The nanobody was modelled against a largely helical face of a helix-turn-helix domain-containing protein from Betaproteobacteria. Exposed leucines lay among acidic side chains on this surface, with a loop near the N-terminus and strand residues alongside. All structures and binding outcomes described here came from computation, and none was measured.

The target sequence was: MKGIVMNAPMELLKKSDVCELLNISARCLEYMVKEARFPPPVRVGRFNYWSAKAIDRWRARCFGAQENWAP

The starting nanobody sequence was: QVQLVESGGGSVQAGGSLRLSCAASGSASNIFLMGWYRQAPGKQRELVAAIFSSGGPNYADFVKGRFTISRDNAKNTVYLQMNSLKPEDTAVYYCKAYEASSSDPFAVYKYWGQGTQVTVSS

Predicted complex (target, then binder):
Amino acid sequence: MKGIVMNAPMELLKKSDVCELLNISARCLEYMVKEARFPPPVRVGRFNYWSAKAIDRWRARCFGAQENWAP
Amino acid sequence: QVQLVESGGGSVQAGGSLRLSCAASGSASNIFLMGWYRQAPGKQRELVAAIFSSGGPNYADFVKGRFTISRDNAKNTVYLQMNSLKPEDTAVYYCKAYEASSSDPFAVYKYWGQGTQVTVSS
């Protein structure tokens, strides 16, 4: 029975990793998710995961206009 | 196993610049996130900057445009260009890397370097 791609790297971050990366509290992260200002996690077992891609896309969404600014 | 080797630390006068490097050695197959942390005496270790292999940088608020993180994916090496250094930047700077497992889709391995001292004198 094959339900999962066994050799594909998933590049996942747990809640503690995301809090560390953004330098925010767990409560702040939960609030941002609740208010739809940060992507929601995927729950697998007892853990919530974020993919690196989701976080990078969120960053690009928040800062893309500034990063692409030209006079 | 991945080993992280930092270099580029040292002493500099306020207003000066330093460039830190951290190379991941060994069988590093998918290092998707690398970053720099610092710890001053008596303080908790704190994020300085991190960068995804896809190129997205993230900076702590205190950086305020003074530092630039960059990455050479082919060499699994991250750099921190530190400009306009202040005495409060004095700390041990640590490299951290995240490696995705090729054998367990939910495993992520985390590595720390031994740290490099940065001292900024007024």
């Amino acid at each position: 029975m094959k339900g999962i791609v066994m050799n594909a790297p998933m590049e996942l971050l747990k809640k503690s990793d995301v809090c560390e990366l953004l330098n925010i509290s767990a409560r702040c992260l939960e609030y941002m998710v609740k208010e739809a200002r940060f992507p929601p996690p995927v729950r697998v077992g007892r853990f919530n995961y974020w993919s690196a891609k989701a976080i990078d896309r969120w960053r690009a969404r928040c800062f893309g206009a500034q990063e692409n600014w030209a006079p | 196993q991945v080993q992280l080797v930092e270099s580029g630390g040292g002493s500099v006068q306020a207003g000066g610049s330093l460039r830190l490097s951290c190379a991941a050695s060994g069988s590093a197959s998918n290092i998707f996130l690398m970053g720099w942390y610092r710890q001053a005496p008596g303080k908790q270790r704190e994020l300085v900057a991190a960068i995804f292999s896809s190129g997205g940088p993230n900076y702590a608020d205190f950086v305020k445009g003074r530092f630039t993180i960059s990455r050479d994916n082919a060499k699994n090496t991250v750099y921190l260009q530190m400009n306009s250094l202040k005495p409060e930047d004095t700390a041990v700077y640590y490299c951290k890397a995240y490696e995705a497992s090729s054998s367990d889709p939910f495993a992520v391995y985390k590595y720390w370097g031994q740290g490099t001292q940065v001292t900024v004198s007024s």

Residues were numbered sequentially along each chain, without an antibody numbering scheme. In the starting model, binder F32 in CDR1 and F52 in CDR2 lay against target L13 and A52, while F106 in CDR3 met target M10, L12, V44 and Y49. Binder Y37, K96 and Y98 converged on target E20, and binder K110 paired with target D17. Each variant was made from, and compared with, the parent sequence, meaning the best design up to that point.

For K96→N + S102→F + V108→I, all in CDR3, the predicted binding was far weaker than that of the parent sequence. Binder K96 had formed a salt bridge with target E20, V108 had rested against target L12, and S102 had lacked a steady partner. The variant could not be placed reliably on the target. Loss of the charge pair was a plausible cause, although the substitutions were not tested separately.

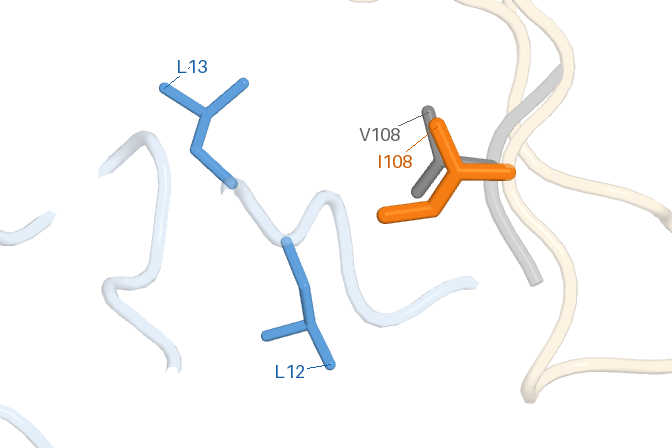
V108→I near target L12 and L13, with the variant laid onto the earlier pose; in the close-ups the old side chain is gray, the new one orange and the target's residues blue. Only one of the repeated predictions is pictured each time, with dashes for its possible hydrogen bonds; the text goes by what most predictions agree on, which may be fewer bonds.

The predicted affinity conferred by N58→L exceeded that of the parent sequence. This CDR2 asparagine had hydrogen-bonded to the backbone of target L21, whereas leucine settled against L21 and R59. Binder F52 lost contact with target L13 and L21. Nonpolar contact with a leucine and, presumably, the aliphatic stem of an arginine appeared to outweigh these losses. L58 was carried forward.

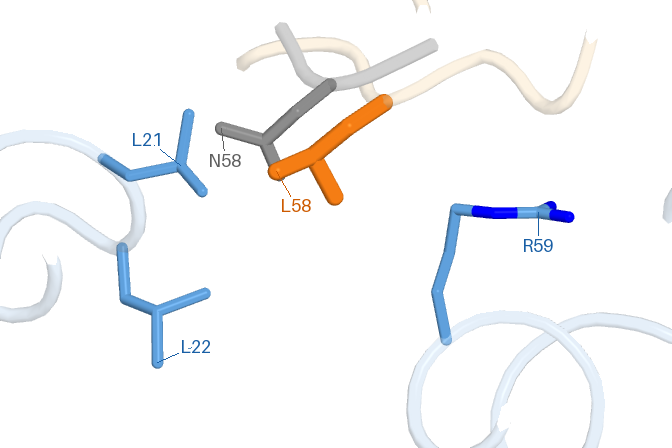
N58→L beside target L21, L22 and R59.

L58→K amounted to a large setback in predicted binding. The leucine's contacts with target L21 and R59 gave way to a model with no dependable binding arrangement. A positive charge was probably ill suited to a site between a hydrophobic side chain and another cation.

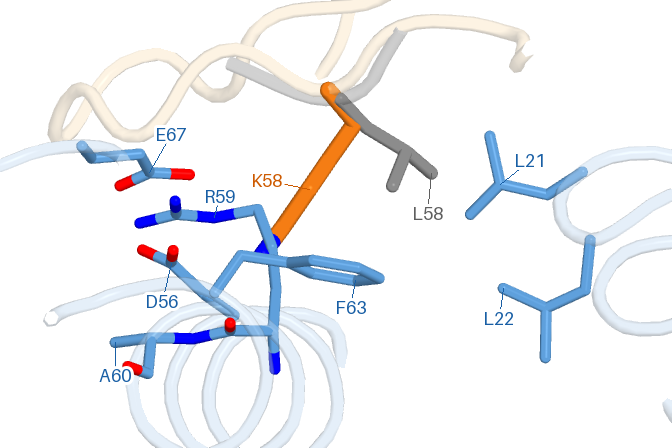
L58→K laid onto the earlier pose, among target residues including L21, L22, D56 and R59.

Under P57→R, computed binding was essentially unaffected. The CDR2 proline had hydrogen-bonded through its backbone to target R59, which the arginine only grazed. That bond seemed to contribute little, and the parent sequence was retained.

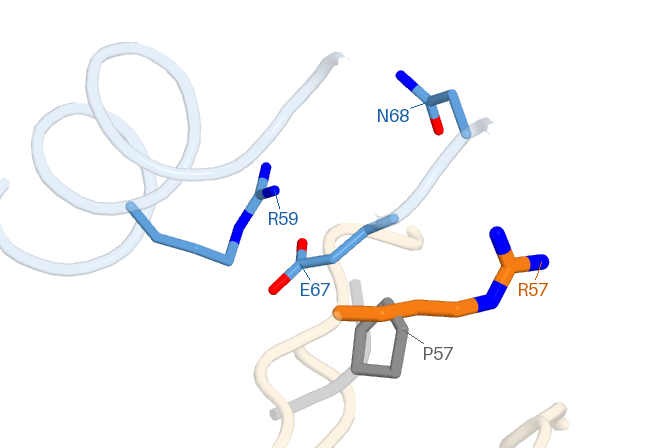
P57→R with target R59, E67 and N68.

Following F106→Y, the complex showed about the same predicted binding. The CDR3 tyrosine still lay against target L12, V44 and Y49, although the phenylalanine's contact with M10 was absent. The patch apparently accommodated a hydroxyl without profiting from it, and the substitution was not adopted here.

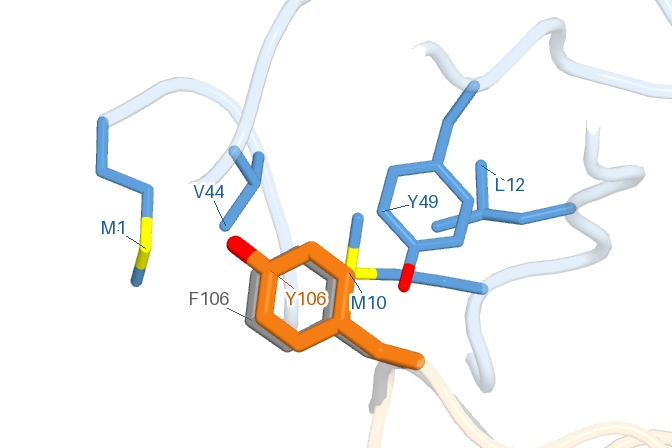
F106→Y with target M1, M10, L12, V44 and Y49.

With V108→T, binding was predicted to improve on the parent sequence. Valine had made nonpolar contact with target L12, and threonine instead hydrogen-bonded to that residue's backbone. Binder Y98 lost its contact with target D17. Because the two side chains are nearly alike in shape, the gain probably came from satisfying a backbone polar group without adding bulk. T108 joined the parent sequence.

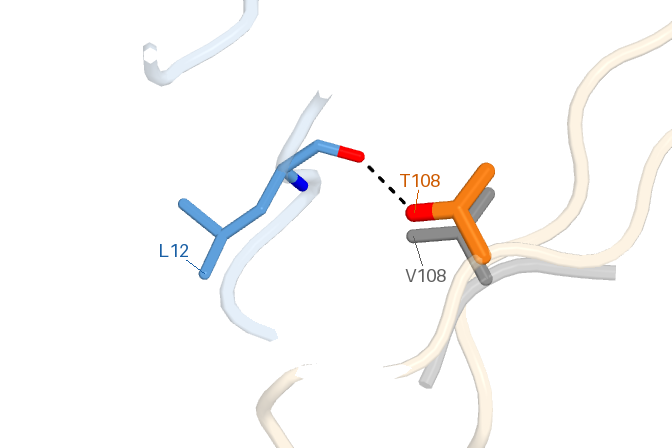
V108→T next to target L12.

The affinity computed for N30→R + L33→F + P57→D trailed far behind that of the parent sequence. In CDR1, binder positions 30 and 33 kept their respective contacts with target P9 and L21. The new D57 made a backbone hydrogen bond to target R59, which proline had only brushed in this parent, but it also came close to the like charge of target E67. Binder Y98 regained contact with target D17, while K110 no longer nestled against it. Repulsion may have contributed, but no single substitution could be blamed.

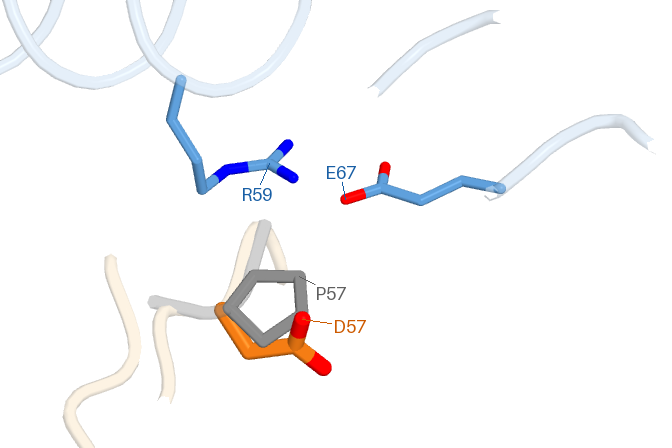
P57→D with target R59 and E67.

T108→I represented a predicted setback. Isoleucine could not replace threonine's hydrogen bond to the target L12 backbone and only skimmed L12 and D17. Binder K110 also lost its close fit against D17. The result supported the inference that a small polar group served this position better than extra hydrocarbon.

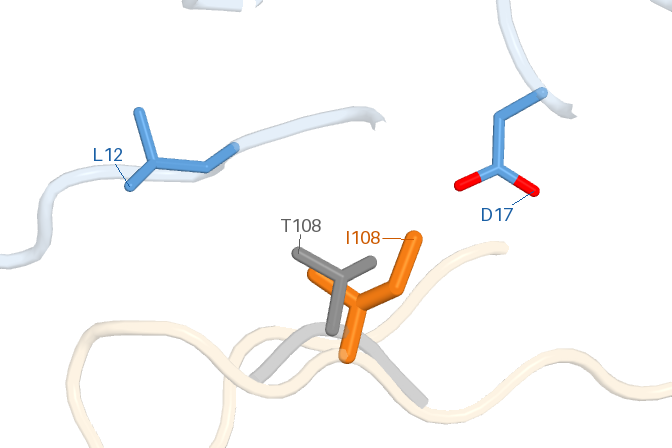
T108→I between target L12 and D17.

Under T108→N, modelled binding was worse. Asparagine preserved the bond to the target L12 backbone, and binder L33 and Y98 gained contacts with target L13 and D17, respectively, but the snug contact of binder K110 with D17 was again lost. The hydrogen bond alone was therefore insufficient, and threonine's compact, branched shape may also have mattered.

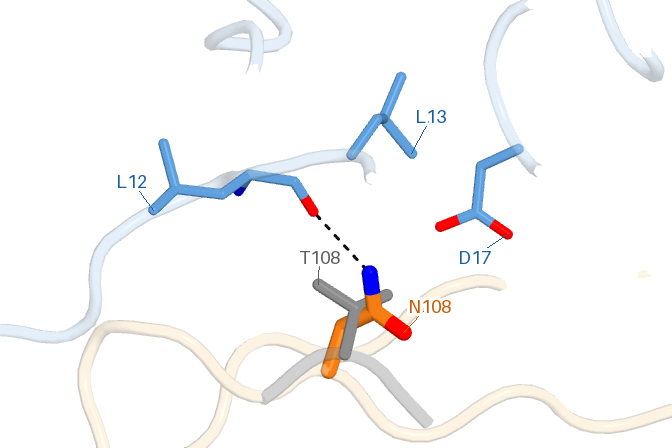
T108→N with target L12, L13 and D17.

Following L33→A + G56→P + T108→V, the complex showed severely impaired binding in the prediction. In the parent, binder L33 had leaned on target L21, G56 had lightly touched target D56 and R59, and T108 had bonded to the L12 backbone. No trustworthy pose emerged for the variant. Reversing the threonine substitution probably cost something, but the shortened side chain at 33 and a proline constraining CDR2 could also have contributed.

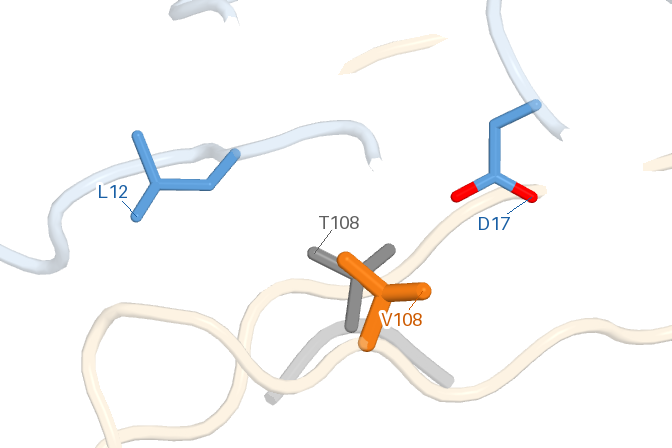
T108→V laid onto the earlier pose, with target L12 and D17.

For F106→I, the predicted binding was about level with the parent sequence. Isoleucine maintained contact with target L12, V44 and Y49 while giving up M10. This suggested that a sizeable hydrophobic side chain could serve the patch without being aromatic. Phenylalanine stayed in the parent.

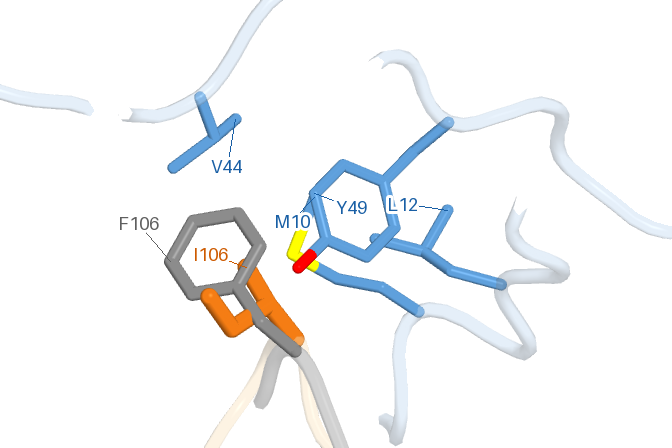
F106→I against target M10, L12, V44 and Y49.

The expected affinity of N30→G + P57→T + F106→Y roughly equalled that of the parent sequence. Glycine gave up the contact of binder N30 with target P9, threonine remained as marginal to target R59 as proline had been, and tyrosine covered the same residues as phenylalanine. Binder W112 gained contact with target E20. Either the changes were individually minor or they offset one another, and the combination was not kept.

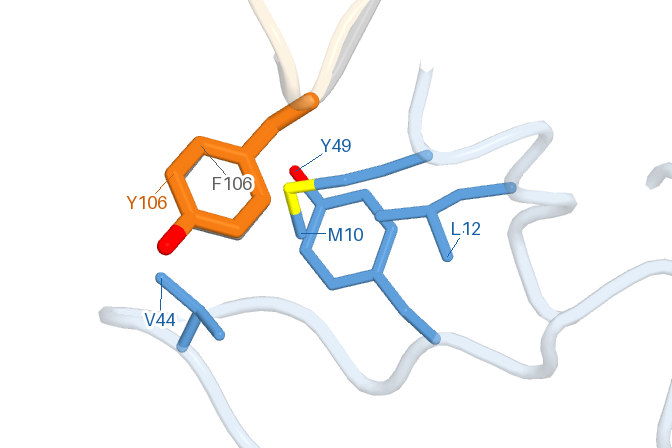
F106→Y against target M10, L12, V44 and Y49.

A100→S + F106→Y + Y109→L, all within CDR3, amounted to a predicted improvement. Binder A100 had contacted target P9 and E11, and serine retained only P9. Y106 covered target M10, L12, V44 and Y49 as before, and neither residue at binder position 109 touched the target steadily. These contacts did not explain the gain. F106→Y had been neutral alone in an earlier parent, which hinted at a role for the other substitutions or for the combination. All three were carried forward.

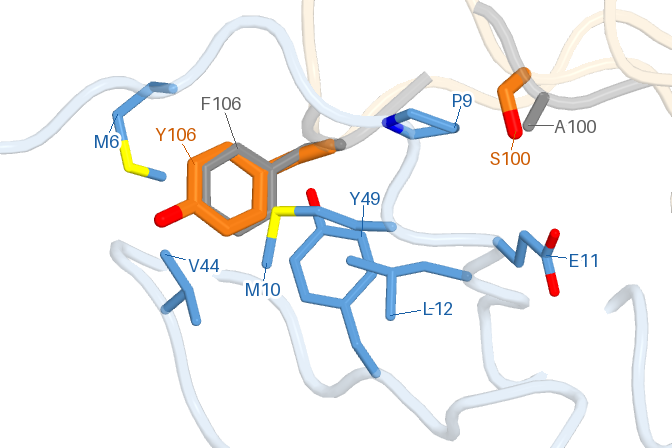
F106→Y and A100→S with target residues including P9, M10, E11, L12, V44 and Y49.

Under L58→R, binding was predicted to be worse. Arginine exchanged the leucine's contacts with target L21 and R59 for contact with L22 and a hydrogen bond to its backbone. Framework residue L47 of the binder also lost touch with L21. As with asparagine and lysine, a polar side chain here fared less well than leucine, probably because it covered L21 less effectively.

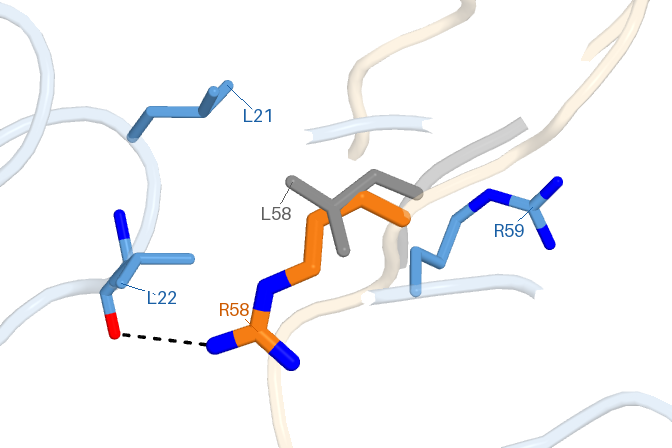
L58→R with target L21, L22 and R59.

Following S103→E, the complex showed essentially unchanged computed binding. Neither side chain at this CDR3 position made a persistent contact, so the added charge presumably had little to act upon. Serine was retained.

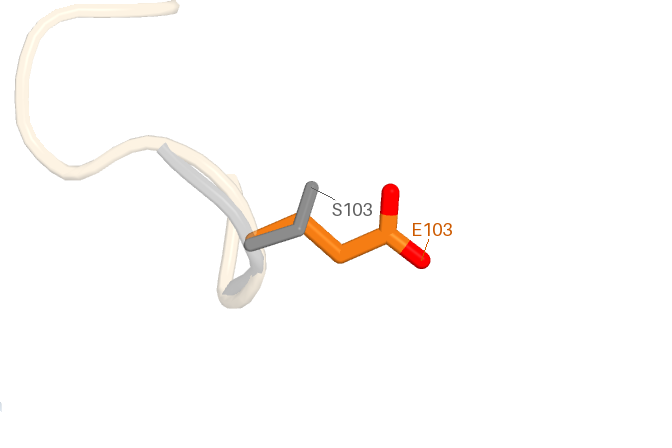
S103→E, with no target residue close enough to be drawn.

With F32→M, predicted binding fell far below that of the parent sequence. The CDR1 phenylalanine had spanned target E11, L13 and A52, whereas methionine reached only E11 and L13. The hydrogen bond from binder Y37 to target E20 disappeared as well. A broad, rigid ring seemed to seat the nanobody in a way that a flexible chain could not, despite its hydrophobicity.

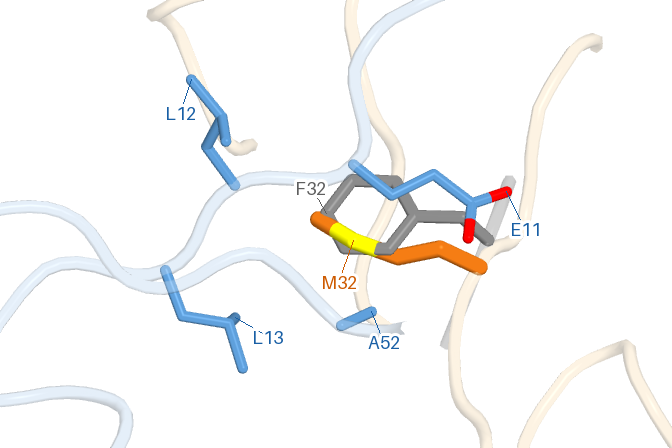
F32→M with target E11, L12, L13 and A52.

The predicted affinity conferred by F52→L + S54→A + T108→M lagged far behind that of the parent sequence. Binder F52 had lain against target A52, I55 and D56, S54 had hydrogen-bonded to D56, and T108 to the L12 backbone. The variant yielded no credible placement. An aromatic ring and both hydroxyls had been removed together, so their separate costs remained unknown.

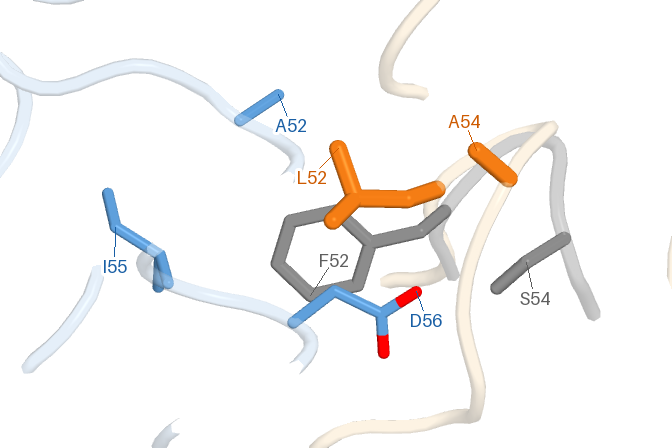
F52→L and S54→A laid onto the earlier pose, with target A52, I55 and D56.

G56→Q came out as a setback in modelled binding. The CDR2 glycine had been only loosely in touch with target D56 and R59. Glutamine pressed against D56, but binder Y98 lost its hydrogen bond to target E20. The added side chain may have shifted the nanobody enough to disturb a distant interaction, and glycine was retained.

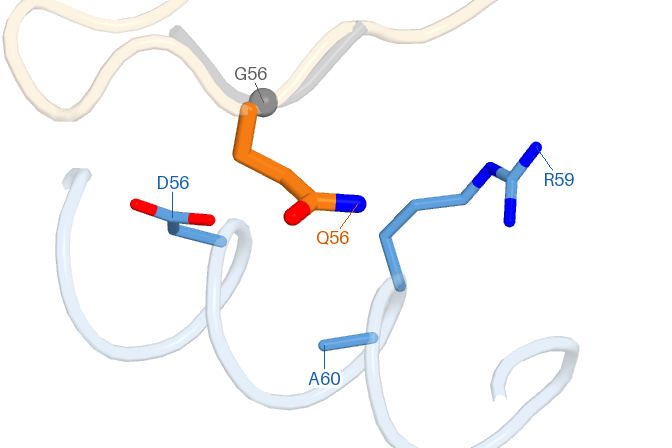
G56→Q with target D56, R59 and A60.

The best design overall carried N58→L + A100→S + F106→Y + V108→T + Y109→L. It was predicted to bind far better than the starting nanobody, although its modelled interface was only moderately confident.

Its sequence was: QVQLVESGGGSVQAGGSLRLSCAASGSASNIFLMGWYRQAPGKQRELVAAIFSSGGPLYADFVKGRFTISRDNAKNTVYLQMNSLKPEDTAVYYCKAYESSSSDPYATLKYWGQGTQVTVSS

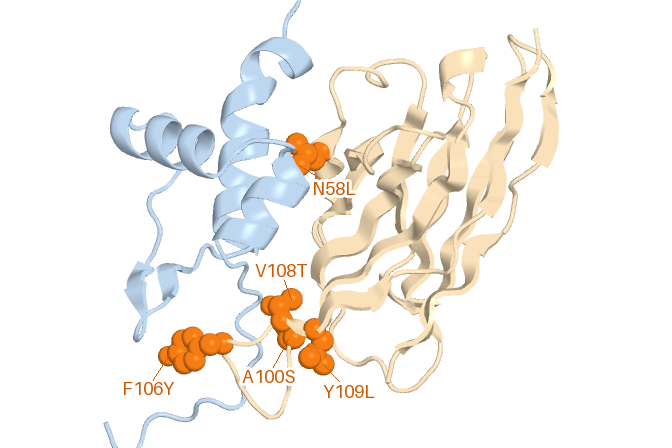
The whole final complex, with the target pale blue, the binder pale orange and the side chains that differ from the start shown as orange spheres.

Taken together, the predictions favored an aromatic ring at binder position 32 over target L13 and A52, a leucine at 58 against target L21 and R59, and a threonine at 108 bonded to the L12 backbone. The patch around target L12, V44 and Y49 accepted phenylalanine, tyrosine or isoleucine at binder position 106. The best model also kept binder Y37, K96 and Y98 around target E20, K110 paired with D17, and F52 and S54 against the helix bearing D56, although none of these was tested alone. Binder position 103 tolerated glutamate, and 57 tolerated arginine. The predictions disfavored a positive charge at 58, methionine at 32, glutamine in place of glycine at 56, and larger or purely nonpolar residues at 108. With less certainty, they also argued against an acid at 57 near target E67 and against changes that disturbed the polar contacts to target E20 and D17.